# Mutating a minibinder against a coil containing protein

The target is a coil containing protein.

Target sequence: MLKSYKCHKEVLARPMTRGEYNEYRGWTMPEDEDPSDQGYLVEYPDSPTTGMPEGHTNYISWSPKEQFENGYFHLPEQEDLTGIMRYFAYKHLPEKLQKVSKPVGDLSLLMNELPDGPEKSAGLRKLLEAKDCFVRAALG

Starting binder sequence: GSSEEIKEEVKEELEEIEKLIKKLPKNVDKKDINKAFKLAFKVLEKIEDNDDIDEELIEKFMNLYVKLYNFIYILLKELEKQ

The two are predicted to dock like this:
Amino acid sequence: MLKSYKCHKEVLARPMTRGEYNEYRGWTMPEDEDPSDQGYLVEYPDSPTTGMPEGHTNYISWSPKEQFENGYFHLPEQEDLTGIMRYFAYKHLPEKLQKVSKPVGDLSLLMNELPDGPEKSAGLRKLLEAKDCFVRAALG
Amino acid sequence: GSSEEIKEEVKEELEEIEKLIKKLPKNVDKKDINKAFKLAFKVLEKIEDNDDIDEELIEKFMNLYVKLYNFIYILLKELEKQ
């Protein structure tokens, strides 16, 4: 019986068409594939491997745009965060506190995609207060 | 409140947070940290609800917020010794 699991691993990626990726790998593209298909080059930092193109020491693949965007969202650099989002930054914290603060920070990025307005603002404030409470709870 | 009243409330609350932060290095106290976070949330709400809060006050708040997290780290280290 298969059981449900959820991935929390992060990848590096950049936009790249199917045709561009095949050329990048030095591969002959199959006749039944469209070189203009939109997608992403995806690199997996926890999967060291050899035989990858120059500049990659980790496994890379290509993912169709819709499939990739359904499974991933962008993690901006924390110094680029603005407004209330700045208070969700966590990379400067000890690892023990990051276990608590990172999931909340990632959720804040998803919720920030909601339309601007008083409900989103109030939701983010409540989420930030919850994060601070959970961090304090982790201390005992 | 009025815009002027809210600005004064922010200033007073930041001063109170600053007093709590100055106290913490001498005696790290979880109650003072909790009180400072409650005040910080009040300030944050006013900053987010009022477009005319001075950038200087916002920067001061951000600096104090970072300092509060530093004391959470210190408290964690103290608990690990026990």

All structures and binding changes described here are computed predictions, not experimental observations.

## Serine in place of Phe61

Weaker or stronger: the binder with serine in place of Phe61? Much stronger, by prediction. The starting design has no reliable placement on the target, whereas this mutant settles into one, with Ser61 on its third helix hydrogen bonding to the target's Tyr87. A small polar side chain may help this version of the binder seat itself beside that tyrosine. The mutant becomes the incumbent, the best design so far and the base for further mutations.

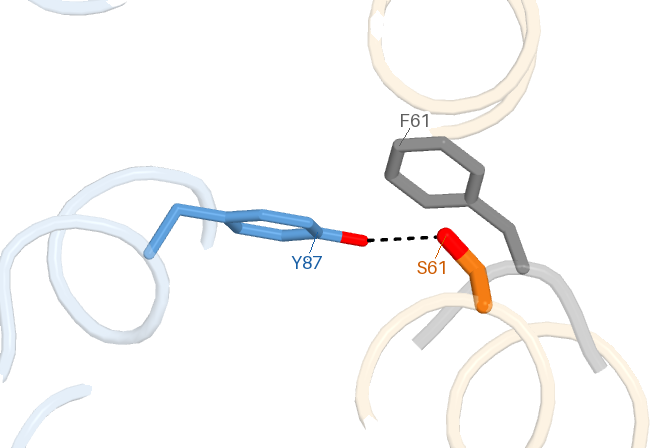
Serine (orange) in place of the binder's Phe61 (gray), beside the target's Tyr87 (blue). The close-ups each come from a single predicted structure, whose polar contacts are dashed; a bond that most other predictions lack is treated as absent in the text.

## Tyrosine in place of Phe37, proline in place of Glu48

Are tyrosine at 37 and proline at 48 likely to make the binder stickier? No, it is predicted to be far less sticky, with no dependable docking. On the incumbent's second helix, Phe37 rests against the target's Asp132 and Arg136, while Glu48 touches target Ile84 and forms a salt bridge with Arg125. Proline removes that charge and tends to disrupt helices, but its effect cannot be separated from the tyrosine's. Both mutations are dropped.

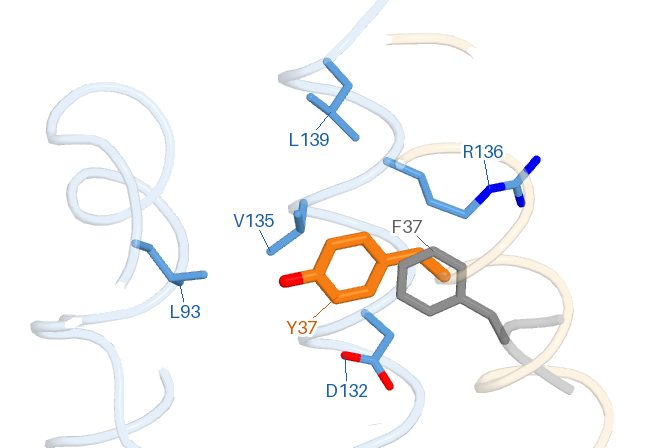
Tyrosine in place of Phe37, with target residues including Asp132, Val135 and Arg136.

## Alanine in place of Met62

Had the binder carried alanine in place of Met62, would it hold the target more firmly? No, less firmly in the model. Met62, on the third helix, lies against the target's Arg86 and Tyr87, which alanine hardly reaches. Packing also disappears elsewhere, including between binder Tyr65 and target Asp132, so the shorter side chain may loosen the wider fit. The incumbent stays.

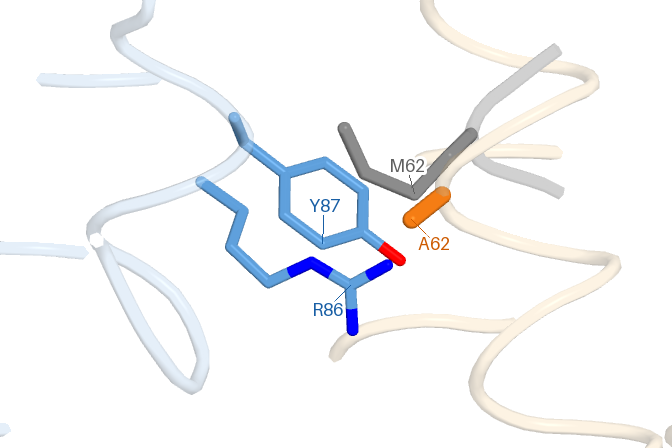
Alanine in place of Met62, beside the target's Arg86 and Tyr87.

## Phenylalanine in place of Ile33

Is the binder weaker or stronger with phenylalanine in place of Ile33? The prediction is far weaker. Ile33, on the second helix, leans on the target's Arg136, and the mutant no longer finds a convincing position. The aromatic ring may fit this spot poorly, though no contacts are available to confirm that. Isoleucine is kept.

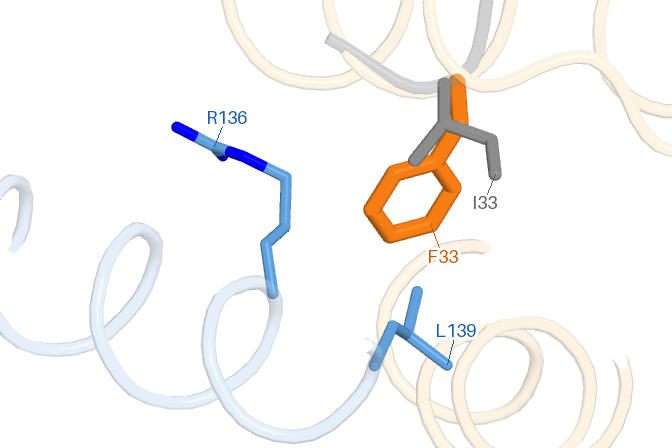
Phenylalanine in place of Ile33, overlaid on the incumbent's pose near the target's Arg136 and Leu139.

## Glutamines in place of Glu48 and Tyr69

Are glutamines at 48 and 69 likely to make the binder stickier? No, it is expected to be much less sticky. Tyr69, on the third helix, nestles against the target's Leu93, Lys131 and Val135 and hydrogen bonds to Asp132, while Gln69 only grazes that area. Gln48 trades a salt bridge with target Arg125 for a hydrogen bond, although binder Glu45 picks up a bridge there. Losing the ring, the charge or both could be responsible, and neither mutation is kept.

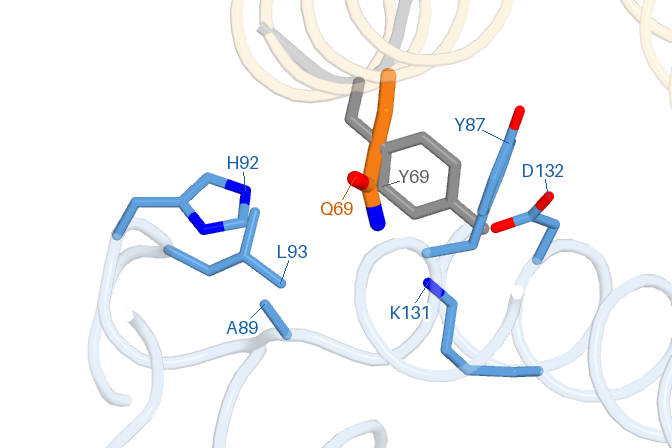
Glutamine in place of Tyr69, with the old binder overlaid on the new pose near the target's Tyr87, Leu93, Lys131 and Asp132.

## Glutamine in place of Glu45, histidine in place of Tyr65

With glutamine at 45 and histidine at 65, would the binder hold on more firmly? No, far less firmly according to the model, which cannot place it reliably. Glu45, on the second helix, only brushes the target's Arg125. Tyr65, on the third, packs against target Tyr87 and Asp132 and hydrogen bonds to the latter. The tyrosine has more contacts to lose, but the pairing leaves the cause open. The incumbent stands.

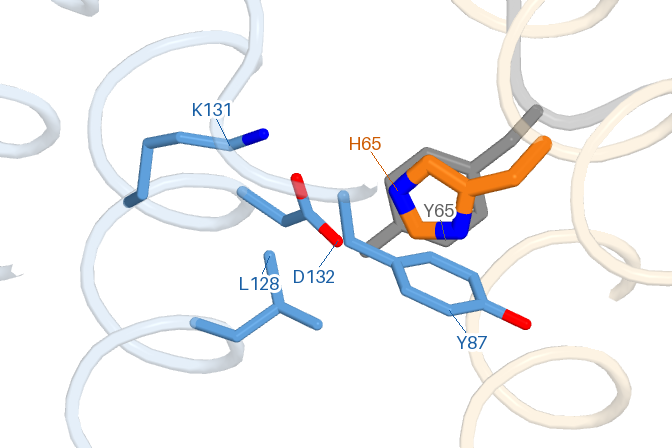
Histidine in place of Tyr65, among the target's Tyr87, Leu128, Lys131 and Asp132.

## Lysine in place of Tyr73, tyrosine in place of Leu79

Weaker or stronger: the binder with lysine at 73 and tyrosine at 79? Weaker, as computed. Both sit late in the third helix. Lys73 keeps the contact with target Pro94 and adds Leu93, and Tyr79 meets target Leu139 as leucine does. Elsewhere, a salt bridge to target Arg125 passes from binder Asp49 to Glu45, and binder Tyr69 exchanges packing against target Lys131 for a hydrogen bond. These trades do not clearly explain the decline. The mutant is set aside.

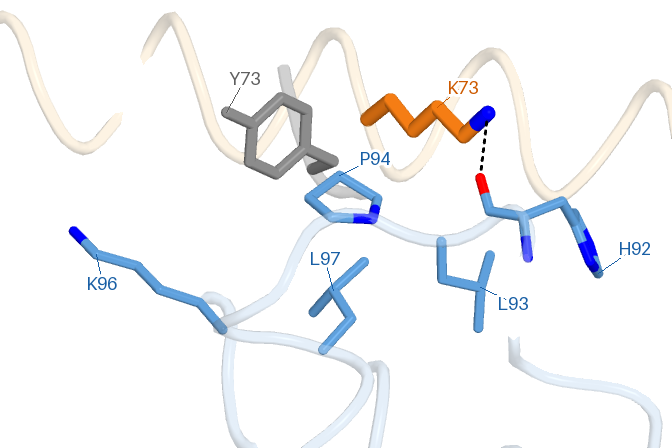
Lysine in place of Tyr73, near the target's His92, Leu93, Pro94, Lys96 and Leu97.

## Arginine in place of Asn34, aspartate in place of Glu45

Should arginine at 34 and aspartate at 45 make the binder stickier? No, it is predicted to be far less sticky, without a settled binding position. Asn34, on the second helix, hydrogen bonds to the target's Arg136, so arginine there could bring two positive charges together. Aspartate shortens a side chain that already scarcely reaches target Arg125. Either may contribute, and the incumbent remains.

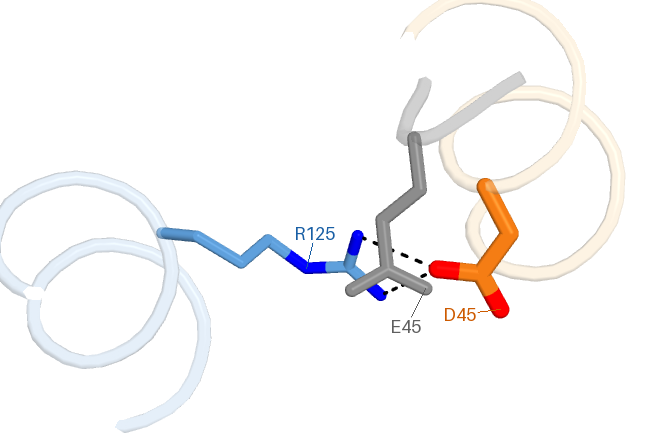
Aspartate in place of Glu45, near the target's Arg125.

## Isoleucine in place of Phe37, asparagine in place of Tyr69

Had the binder carried isoleucine at 37 and asparagine at 69, would its grip be firmer? No, the modelled grip is far looser, and its placement becomes uncertain. The pair removes two aromatic rings that approach the target's Asp132 from different helices. The smaller replacements probably cannot cover the same surface, which includes target Leu93, Val135 and Arg136. Both are discarded.

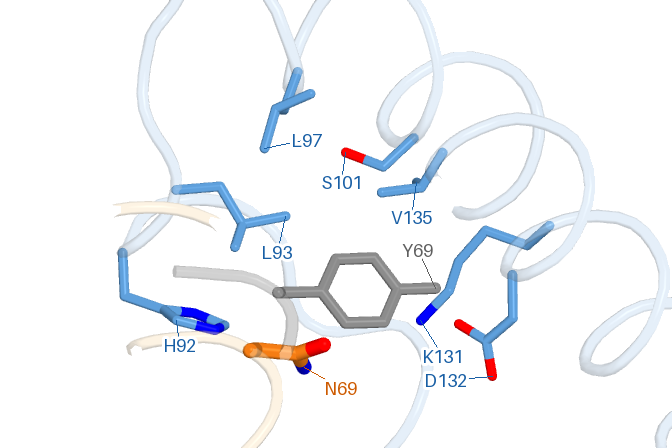
Asparagine in place of Tyr69, with target residues including Leu93, Lys131, Asp132 and Val135.

## Serine in place of Glu48, asparagine in place of Asp49

Is binding weaker or stronger with serine at 48 and asparagine at 49? Much weaker in the prediction, which yields no trustworthy complex. In the incumbent, both of these second-helix acids form salt bridges with the target's Arg125. Neutral side chains can offer hydrogen bonds but no opposing charge, which plausibly accounts for the loss. The acids stay.

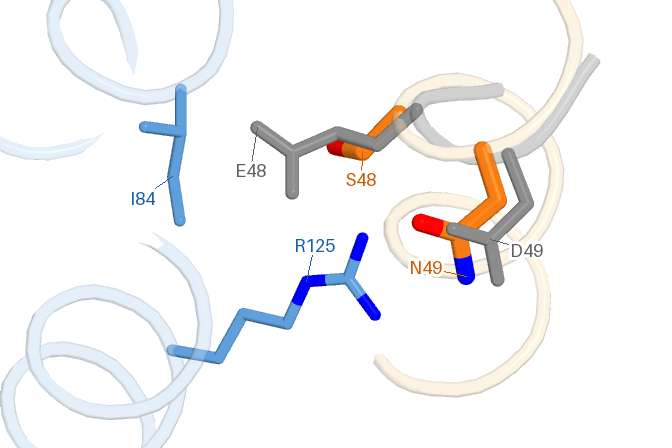
Serine and asparagine in place of Glu48 and Asp49, overlaid on the incumbent's pose beside the target's Ile84 and Arg125.

## Tyrosine in place of Phe41, alanine in place of Met62

Are tyrosine at 41 and alanine at 62 likely to make the binder stickier? Yes, it is predicted to be stickier. Phe41, on the second helix, lies against the target's Arg125, Leu128 and Glu129. Tyrosine keeps the last two and adds packing and a hydrogen bond with target Asp132. Ala62 still meets target Tyr87, and binder Glu45 gains a salt bridge to Arg125, though some packing elsewhere is lost. Since Ala62 alone sets this same incumbent back, the gain probably depends on Tyr41. This mutant, with both mutations, is the new incumbent.

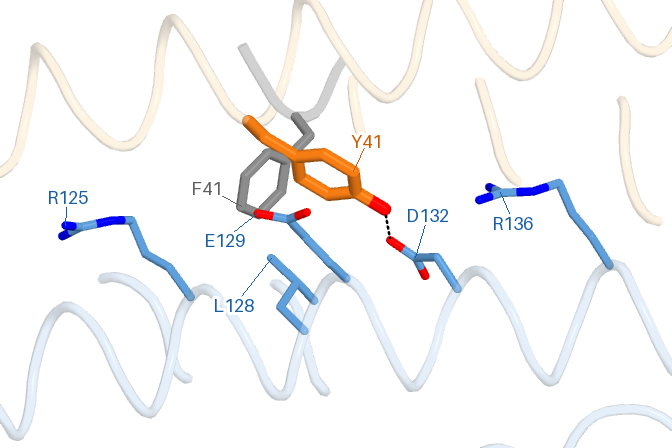
Tyrosine in place of Phe41, facing the target's Arg125, Leu128, Glu129, Asp132 and Arg136.

## Leucine in place of Phe37, proline in place of Glu48

Would the binder hold on more firmly with leucine at 37 and proline at 48? No, far less firmly, by computation. Leu37 preserves the contact with the target's Asp132. Pro48 touches target Ser121 instead of Arg125, and the salt bridges from binder positions 45 and 48 both vanish. Lost charge pairing and a strained helix are plausible causes, though leucine may share the responsibility. The incumbent is unchanged.

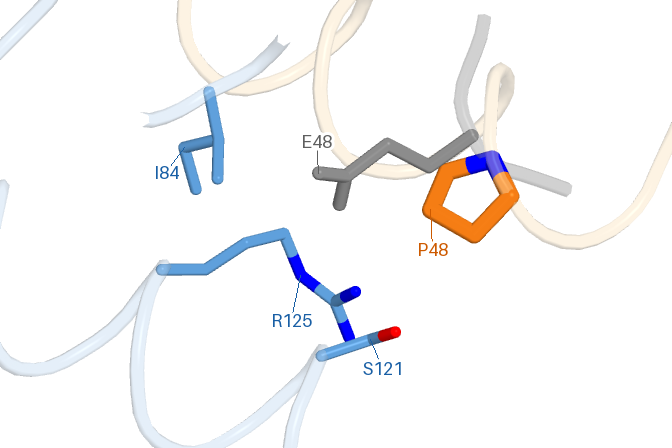
Proline in place of Glu48, near the target's Ile84, Ser121 and Arg125.

## Lysine in place of Leu44, methionine in place of Ile72

Weaker or stronger: the binder with lysine at 44 and methionine at 72? Neither, as predicted binding is about the same. Leu44, on the second helix, sits against the target's Ile84 and Tyr87. Lysine exchanges Ile84 for target Leu128 and forms a salt bridge with Glu129, while Met72, on the third helix, keeps contact with target Leu139. The binder shifts, however, and its Tyr41 loses the hydrogen bond to target Asp132. Gains and losses seem to cancel, so the incumbent stays.

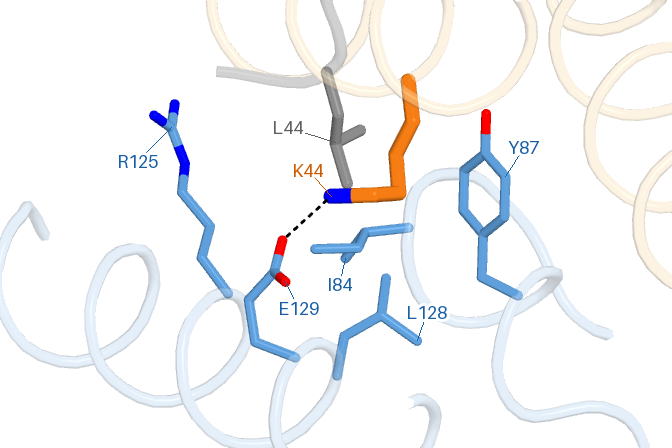
Lysine in place of Leu44, among the target's Ile84, Tyr87, Arg125, Leu128 and Glu129.

## Isoleucine in place of Tyr73, glutamate in place of Leu76

Is the binder likely to be stickier with isoleucine at 73 and glutamate at 76? Yes, stickier in the model. Ile73 reaches both Leu93 and Pro94 in a target loop, where tyrosine meets only the proline. Glu76, a turn further along the third helix, retains packing with target Pro94, Leu97 and Leu139 but gives up Lys96. Isoleucine may suit the nonpolar loop, and glutamate the nearby lysine's charge, although no salt bridge appears. Neither can be credited alone, and both enter the incumbent.

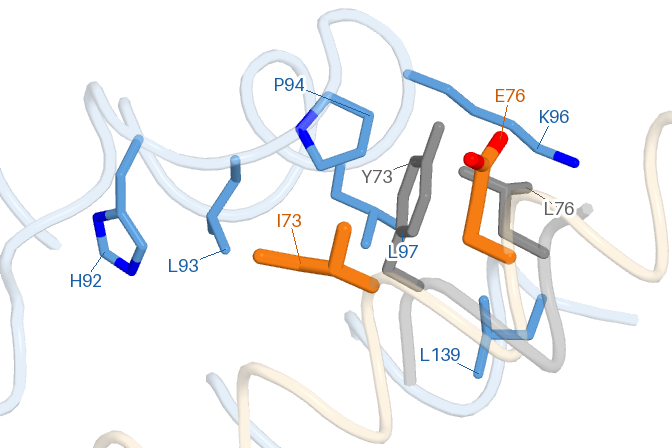
Isoleucine and glutamate in place of Tyr73 and Leu76, by the target's Leu93, Pro94, Lys96, Leu97 and Leu139.

## Histidine in place of Tyr41, phenylalanine in place of Ser61

Had the binder carried histidine at 41 and phenylalanine at 61, would it hold more firmly? No, it is expected to hold about as firmly as before. His41 preserves the hydrogen bond to target Asp132 and the packing against Leu128 and Glu129. Phe61 rests against target Tyr87 instead of hydrogen bonding to it. The original phenylalanine is thus tolerated here, which suggests that serine's early benefit depends on the surrounding sequence. The incumbent keeps Tyr41 and Ser61.

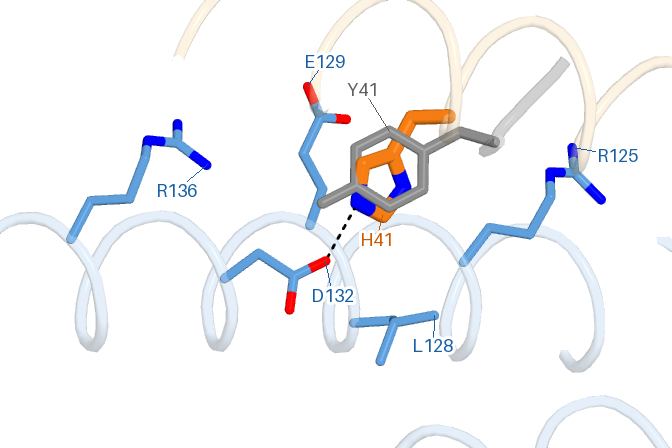
Histidine in place of Tyr41, with target residues including Leu128, Glu129 and Asp132.

## Aspartate in place of Ile33

Is the binder weaker or stronger with aspartate in place of Ile33? Weaker, the model predicts. Ile33 now only skims the target's Arg136, and aspartate makes a salt bridge with it. Yet the third helix rearranges its contacts: despite some gains, binder Tyr65, Ile73 and Glu76 lose packing with target Asp132, Leu93 and Leu97, respectively. The new bridge apparently does not repay the changes elsewhere, and the mutation is dropped.

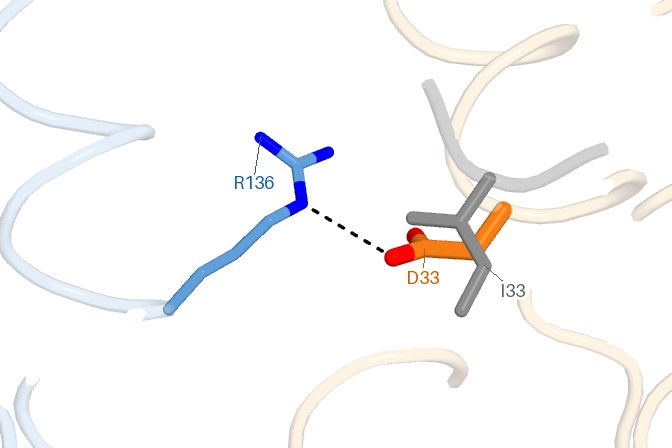
Aspartate in place of Ile33, beside the target's Arg136.

## Histidine in place of Tyr41, phenylalanine in place of Leu44

Are histidine at 41 and phenylalanine at 44 likely to add stickiness? No, predicted stickiness falls sharply. His41 still hydrogen bonds to target Asp132, and Phe44 extends beyond leucine's contacts to target Phe88, Leu124, Arg125 and Leu128. But the binder moves, and its Glu45 and Glu48 lose their salt bridges to Arg125. The larger ring may push these charges apart, though it is never tested without the histidine. The incumbent stands.

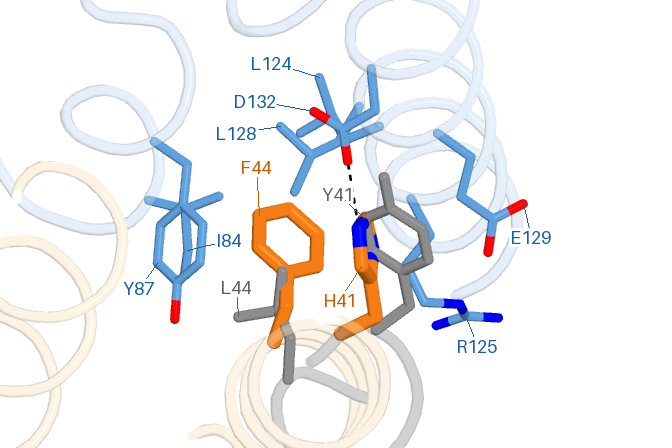
Histidine and phenylalanine in place of Tyr41 and Leu44, with target residues including Ile84, Tyr87, Arg125 and Asp132.

## Aspartates in place of Tyr41 and Glu80

With aspartates at 41 and 80, would the binder grip more firmly? No, its computed grip is far weaker. Asp41 gives up the packing against target Leu128 and the hydrogen bond to Asp132, and it sets a negative charge near the acidic Glu129 and Asp132, where repulsion is likely. At the end of the third helix, Asp80 loses only a faint touch on target Lys96, so position 41 is the likelier, though unproven, cause. Neither mutation is kept.

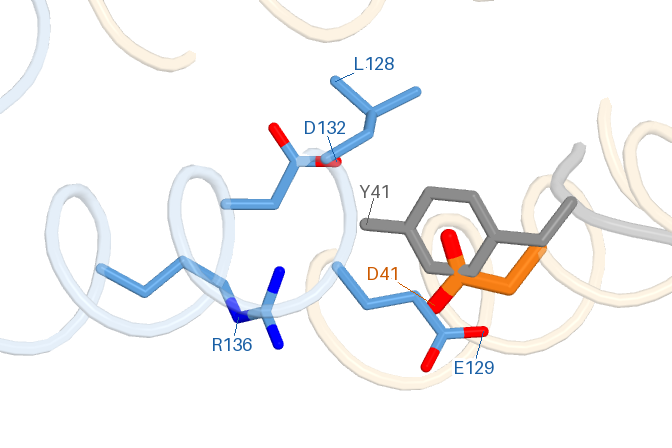
Aspartate in place of Tyr41, facing the target's Leu128, Glu129, Asp132 and Arg136.

## What this target wants from a binder

The best design overall carries Tyr41, Ser61, Ala62, Ile73 and Glu76, and is predicted to bind far better than the start.

Its sequence: GSSEEIKEEVKEELEEIEKLIKKLPKNVDKKDINKAFKLAYKVLEKIEDNDDIDEELIEKSANLYVKLYNFIIILEKELEKQ

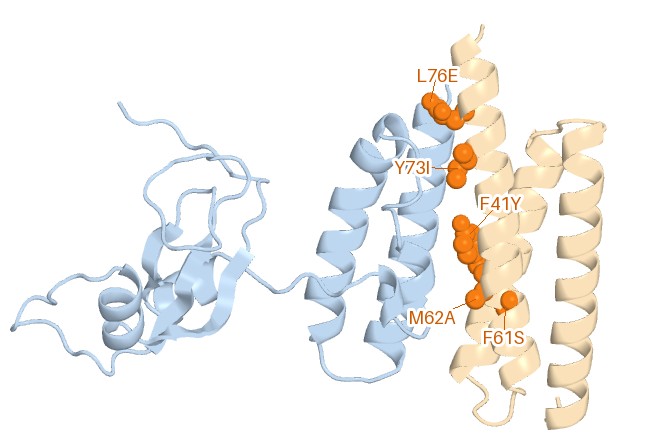
The final complex, with the target pale blue, the binder pale orange and side chains that differ from the start as orange spheres.

The predictions favor aromatic side chains around the target's Asp132: binder Phe37 for packing, and Tyr41, Tyr65 and Tyr69 for both packing and hydrogen bonds. They also favor acids at binder positions 45 and 48, opposite target Arg125. Further polar links join binder Asn34 to target Arg136 and binder Glu59 to target Arg86.

Around target Tyr87, the best modelled design uses Leu44, Ser61 and Ala62, although serine's value appears to depend on context and alanine alone is a setback. Binder Ile72, Ile73, Glu76 and Leu79 cover the nonpolar patch of target Leu93, Pro94, Leu97 and Leu139, mostly with aliphatic side chains.

The predictions disfavor phenylalanine or aspartate at binder position 33. On the evidence of paired mutations, they also argue against proline or other neutral residues at 48, an acid at 41, phenylalanine at 44, arginine at 34, and smaller residues at 37, 65 or 69. An added contact seems to offer little when it displaces those already in place.